# A nanobody against a DSBA-like thioredoxin domain

The target is a DSBA-like thioredoxin domain-containing protein from Naviculales: MTKQSWKIFWDLQCPFAKKNWERFPEIKKRFADQFDFSVYLTSLAFHPQAFPGQCAAKLIENFKGTDARFKFIDACYANQERYTNKALGDARMSEIDSVFCDIAKEAGILDEKFNEDFFLANVHDWTEVVKPAYEEHKIAMGYGVFGTPKHVIEDKLVLGTESSWGPDEWASIIDRLKSQ

The starting binder is a 125-residue nanobody: DVQLVESGGGLVNPGGSLRLSCAASGRTSSIRVMGWFRQAPGKEREFVVAIFRGGLTYDAVSLEGRFTISRDNAKNTVYLQINSLRPEDTAVYYCASDFGSGRYGIDDPNEYDYWGQGTLVTVSS

Numbering is sequential along each chain, with no antibody scheme. The site centres on the target's helical Phe63, covered by binder residues Phe52, Leu56 and Tyr58 of CDR2 and Ile106 of CDR3. Around it, target Lys113 forms a salt bridge with binder Asp59, while target Glu128 and Thr66 hydrogen-bond to the binder's backbone.

Nothing here is measured: structures and outcomes alike are computed. Each variant changes the reference, the best binder design so far, and is compared with it.

## CDR2 beside target Phe63

When phenylalanine is introduced in place of Leu56, predicted binding is greatly weakened. The leucine rests against target Phe63 and Glu128, whereas the variant has no reliable placement. The rigid ring may be too bulky here.

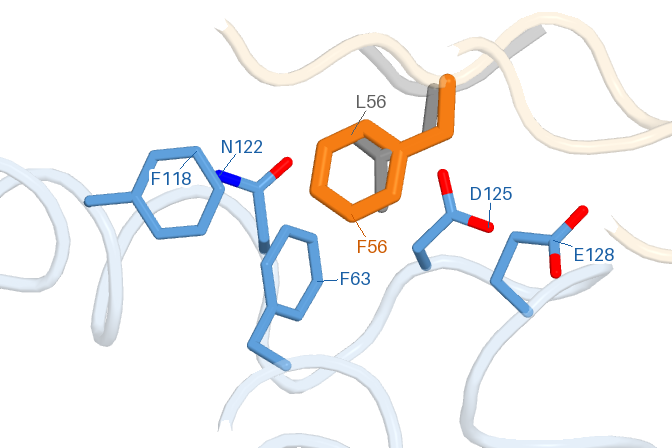
Phenylalanine (orange) in place of Leu56 (gray), with target residues including Phe63, Phe118 and Glu128 in blue. Throughout, dashed lines are the polar contacts of just the one model drawn; the text goes by what most predictions agree on, which may be fewer bonds.

The variant with isoleucine in place of Leu56 is a better predicted binder and becomes the reference. It keeps target Phe63 and Glu128 and also reaches Phe118, Asn122 and Asp125. The two side chains are equal in size, so branching nearer the backbone probably fits this surface better.

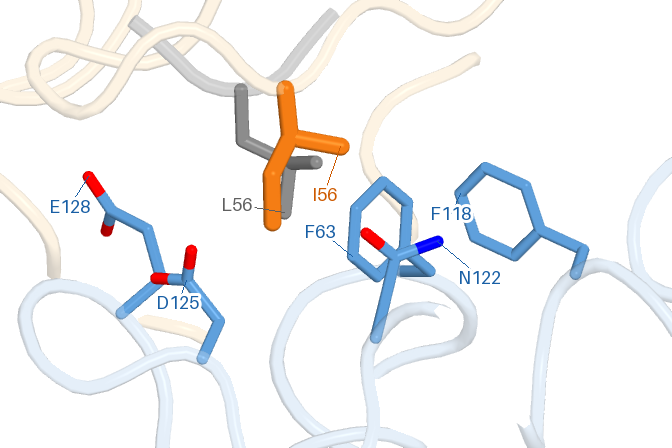
Isoleucine in place of Leu56, with target Phe63, Phe118, Asn122, Asp125 and Glu128.

With leucine in place of Tyr58, the binder is expected to be looser than the reference. Leucine still meets target Phe63, Lys113 and Phe118 but loses Phe114, perhaps through its shorter reach. A new salt bridge from binder Asp107 to target Lys113 does not make up the difference.

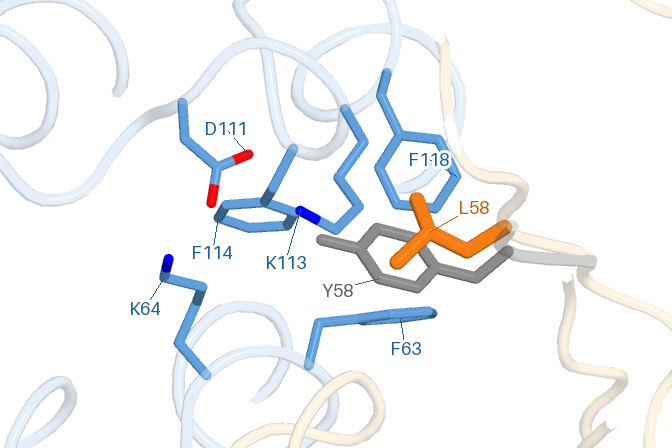
Leucine in place of Tyr58, with target Phe63, Lys113, Phe114 and Phe118.

## The loops around target residues 61 to 66

Four changes come together: asparagine in place of Ile56, phenylalanine in place of Arg103, leucine in place of Tyr104 and phenylalanine in place of Ile106. The computed consequence is a large loss, with no dependable complex. Ile56 and Ile106 both cover target Phe63 in the reference, and the Arg103 backbone pairs with target Thr66, so several causes are possible.

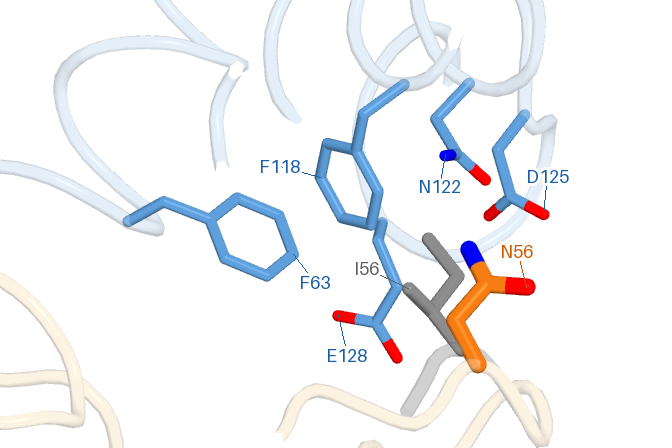
Asparagine in place of Ile56, overlaid on the reference pose, with target Phe63, Phe118 and Glu128.

Predicted affinity with lysine in place of Gly105 stands far below that of the reference. This CDR3 glycine only grazes target Phe63, Lys64 and Gly65, yet the variant cannot be placed with confidence. A long, positive side chain may crowd the loop or repel target Lys64.

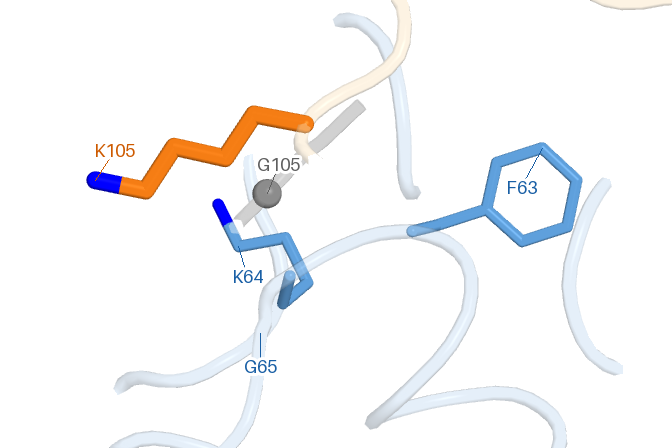
Lysine in place of Gly105, with target Phe63, Lys64 and Gly65.

When the binder takes tyrosine in place of Arg32, threonine in place of Phe52 and phenylalanine in place of both Ile56 and Gly105, modelled binding is greatly weakened. No credible pose remains. Phe52 and Ile56 both lie against target Phe63 in the reference. Phenylalanine at 56 is a suspect from its earlier result, but nothing isolates it here.

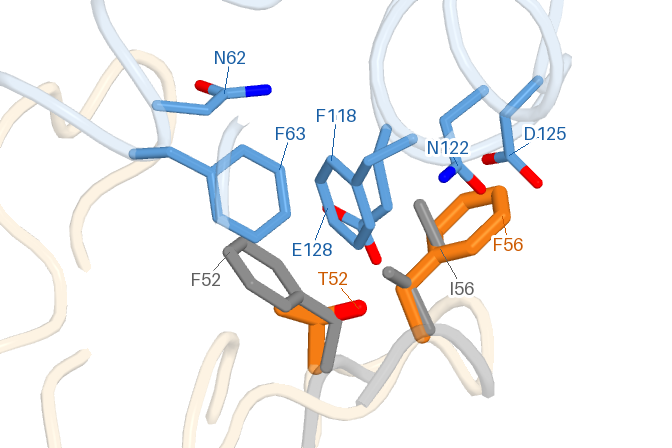
Phenylalanine in place of Ile56 and threonine in place of Phe52, overlaid on the reference pose, with target Asn62, Phe63 and Glu128.

## The patch around target Phe63 and Glu128

The variant with leucine in place of Phe52 is a better predicted binder and becomes the reference. Leucine holds target Phe63 and Glu128 while giving up Asn62. An aromatic ring appears unnecessary here, though the contacts do not explain the gain.

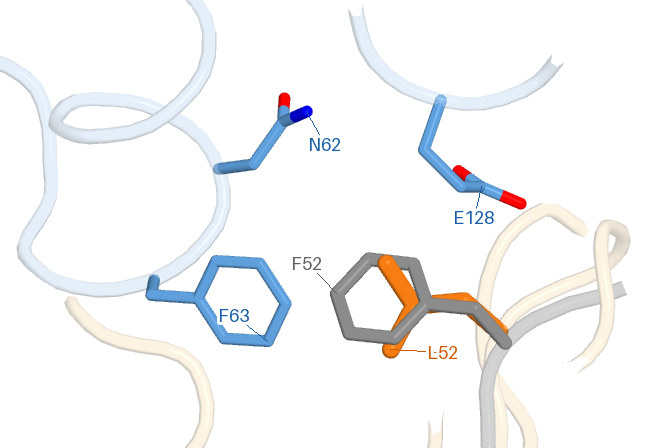
Leucine in place of Phe52, with target Asn62, Phe63 and Glu128.

With valine in place of Ile106, the binder is expected to be much looser. Both residues lean on target Phe63 and share a main-chain hydrogen bond with it. Valine is one carbon smaller, but the unchanged contacts leave so large a loss unexplained.

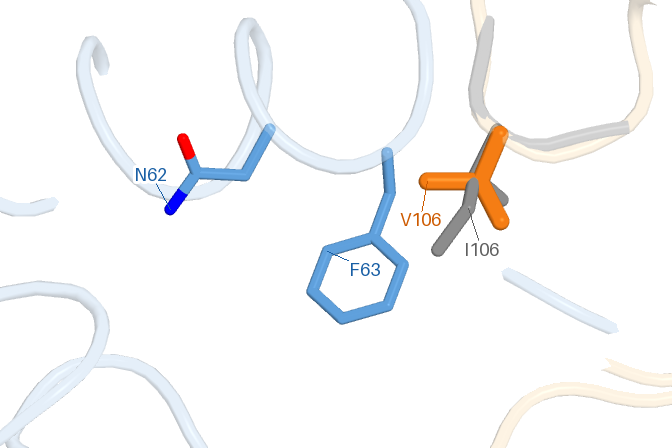
Valine in place of Ile106, with target Asn62 and Phe63.

Leucine in place of Tyr58, now alongside Leu52, brings a computed loss in complex formation. The position keeps target Phe63, Lys113 and Phe118, so the cost may lie elsewhere. Binder Asp59 loses its salt bridge, Arg103 loses its backbone bond to target Thr66, and Asp107 nears the like-charged target Asp111. New contacts from binder Arg32 to target Asn62 and binder Phe47 to target Lys113 do not compensate.

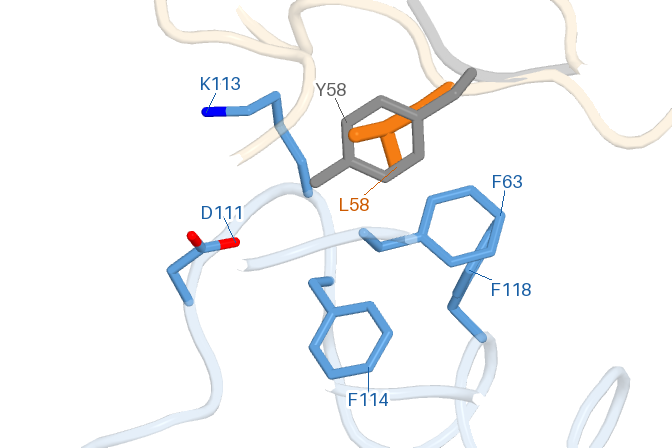
Leucine in place of Tyr58, with target Phe63, Asp111, Lys113 and Phe118.

Predicted affinity with asparagine in place of Gly54 stands far below that of the reference. The backbone of this CDR2 glycine hydrogen-bonds to target Glu128, and the variant finds no convincing pose. The loop may need a conformation that glycine adopts most easily.

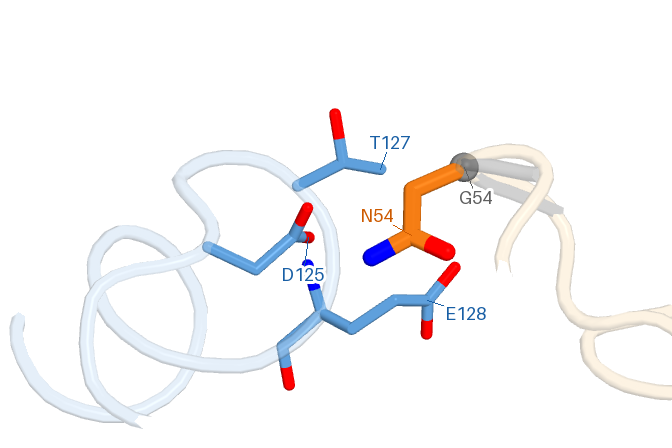
Asparagine in place of Gly54, overlaid on the reference pose, with target Asp125, Thr127 and Glu128.

When leucine is introduced in place of both Tyr58 and Asp59, with valine in place of both Ser101 and Ile106, predicted binding improves. All four changes enter the reference. Leu58 meets target Phe114 as well as Phe63, Lys113 and Phe118, while Leu59 gives up the salt bridge and only brushes target Lys113. Val101 rests on target Glu61 and Gly65, where serine has no lasting contact, and Val106 keeps its hold on target Phe63.

Elsewhere, binder Arg32 and Leu52 gain target Asn62, Phe47 gains target Lys113, and Arg103 loses its backbone bond to target Thr66. Leu58 and Val106 are each unfavorable alone, so their effect seems to depend on context. The new Val101 packing may help, but no single change can be credited.

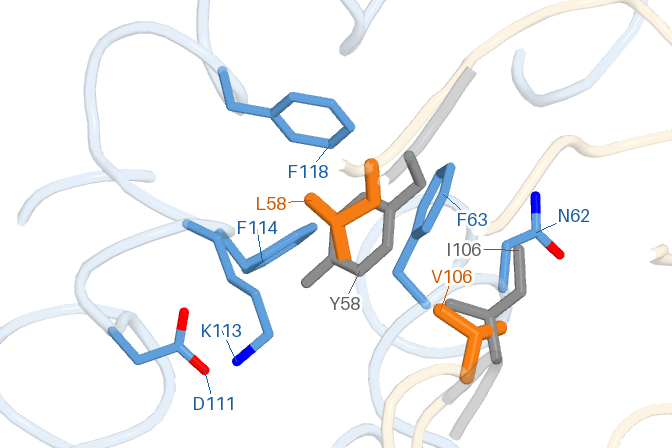
Leucine in place of Tyr58 and valine in place of Ile106, with target Phe63, Lys113, Phe114 and Phe118.

The variant with glutamate in place of Leu58 is a far worse predicted binder, with no trustworthy pose. Leucine sits among target Phe63, Phe114 and Phe118, where burying a carboxylate is probably costly even with target Lys113 nearby.

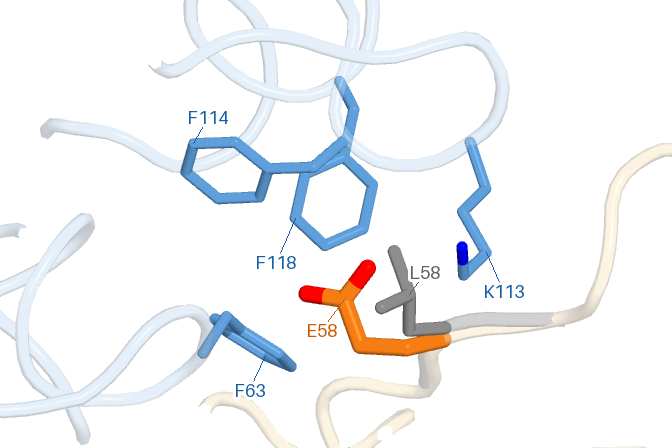
Glutamate in place of Leu58, overlaid on the reference pose, with target Phe63, Lys113, Phe114 and Phe118.

With leucine in place of Gly54, the binder is expected to be much looser. The backbone bond to target Glu128 survives, and leucine adds packing against target Thr127 and Glu128, so the contacts do not explain the loss. As with asparagine, a side chain here may strain the loop.

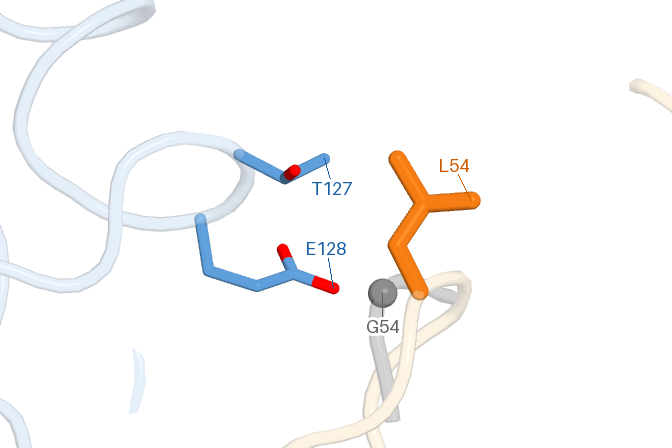
Leucine in place of Gly54, with target Thr127 and Glu128.

## The edge from target Asn62 to Asp67

Serine in place of Gly105 makes essentially no difference to computed complex formation, and glycine stays. Glycine bonds to the backbone of target Lys64, whereas serine lies against that residue and bonds to the backbone of target Phe63. Binder Arg103 trades a salt bridge with target Asp67 for a backbone bond to Thr66, and Val101 loses target Gly65. These exchanges may cancel, with serine small enough to fit where lysine does not.

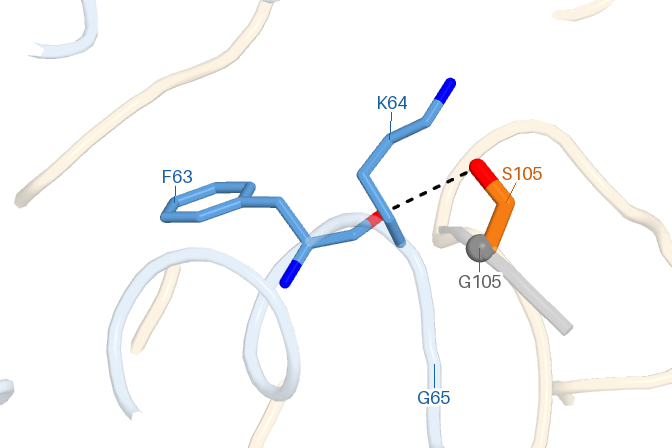
Serine in place of Gly105, with target Phe63, Lys64 and Gly65.

Predicted affinity with leucine in place of Tyr104 stands about level with the reference, which keeps tyrosine. Either residue only skims target Lys64 and Gly65, suggesting that this CDR3 side chain contributes little.

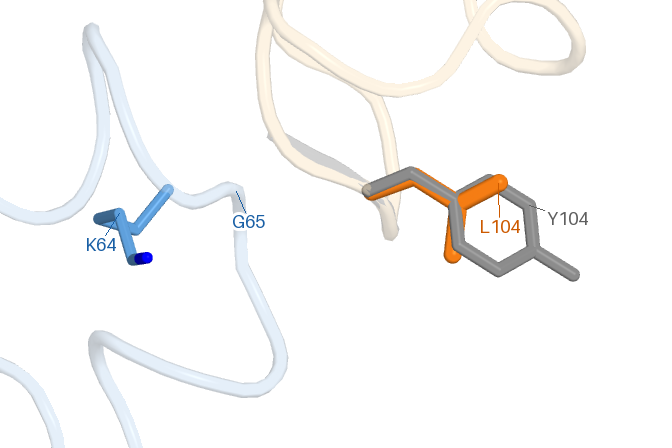
Leucine in place of Tyr104, with target Lys64 and Gly65.

When the binder takes methionine in place of Leu52, glutamate in place of Ile56, arginine in place of Thr57 and histidine in place of Arg103, modelled binding is greatly weakened. No reliable complex emerges. Glutamate would face the acidic target Asp125 and Glu128, and mostly neutral histidine is a poor substitute in the salt bridge to target Asp67, but the four effects cannot be separated.

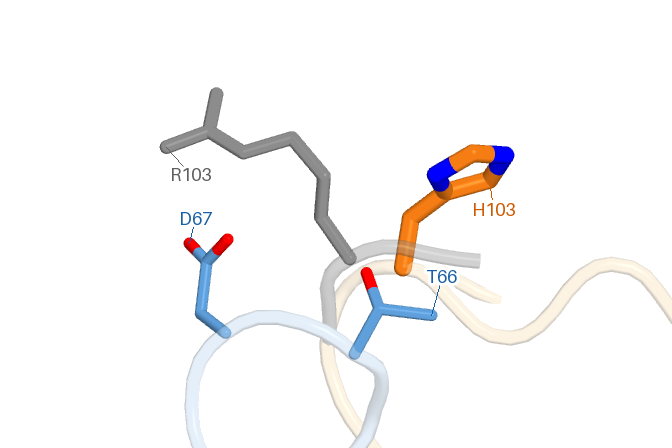
Histidine in place of Arg103, overlaid on the reference pose, with target Thr66 and Asp67.

The variant with glutamine in place of Arg32 is a far worse predicted binder. This CDR1 arginine hydrogen-bonds to the backbone of target Asn62, while glutamine, perhaps too short, makes no lasting contact. A new backbone bond from binder Gly55 to target Glu128 does not offset the loss.

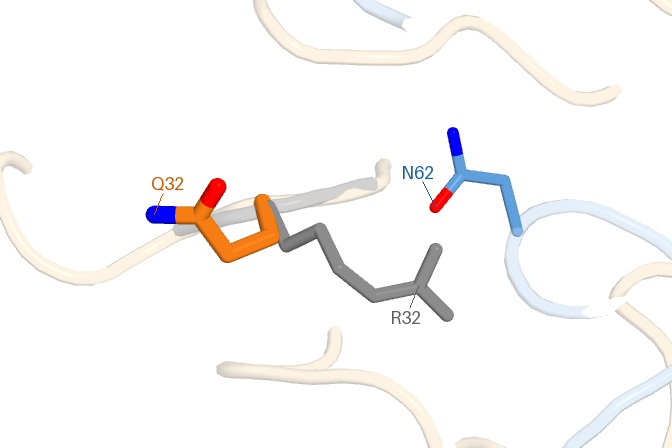
Glutamine in place of Arg32, with target Asn62.

## The whole interface

The best design carries Leu52, Ile56, Leu58, Leu59, Val101 and Val106. It has a confidently modelled interface and is predicted to bind far better than the start.

Its sequence is: DVQLVESGGGLVNPGGSLRLSCAASGRTSSIRVMGWFRQAPGKEREFVVAILRGGITLLAVSLEGRFTISRDNAKNTVYLQINSLRPEDTAVYYCASDFGVGRYGVDDPNEYDYWGQGTLVTVSS

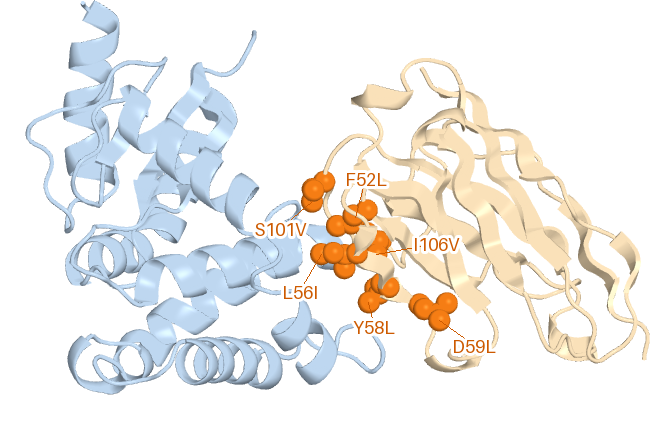
The final complex, with the target pale blue, the binder pale orange and side chains that differ from the start as orange spheres.

The predictions favor branched, nonpolar binder side chains around target Phe63, most clearly leucine at 52 and isoleucine at 56. Leu58 and Val106 are favored only as part of the set with Leu59 and Val101. Around this core, the favored design keeps Arg32 reaching target Asn62, Gly54 bonding to target Glu128, and the CDR3 backbone paired with target Phe63, Lys64 and Thr66. Binder Arg103 and Asp107 add salt bridges to target Asp67 and Lys113, respectively.

Position 104 tolerates leucine, and 105 accepts a small residue, glycine or serine. The predictions disfavor phenylalanine at 56, glutamate at 58, lysine at 105, glutamine at 32, and either asparagine or leucine at 54.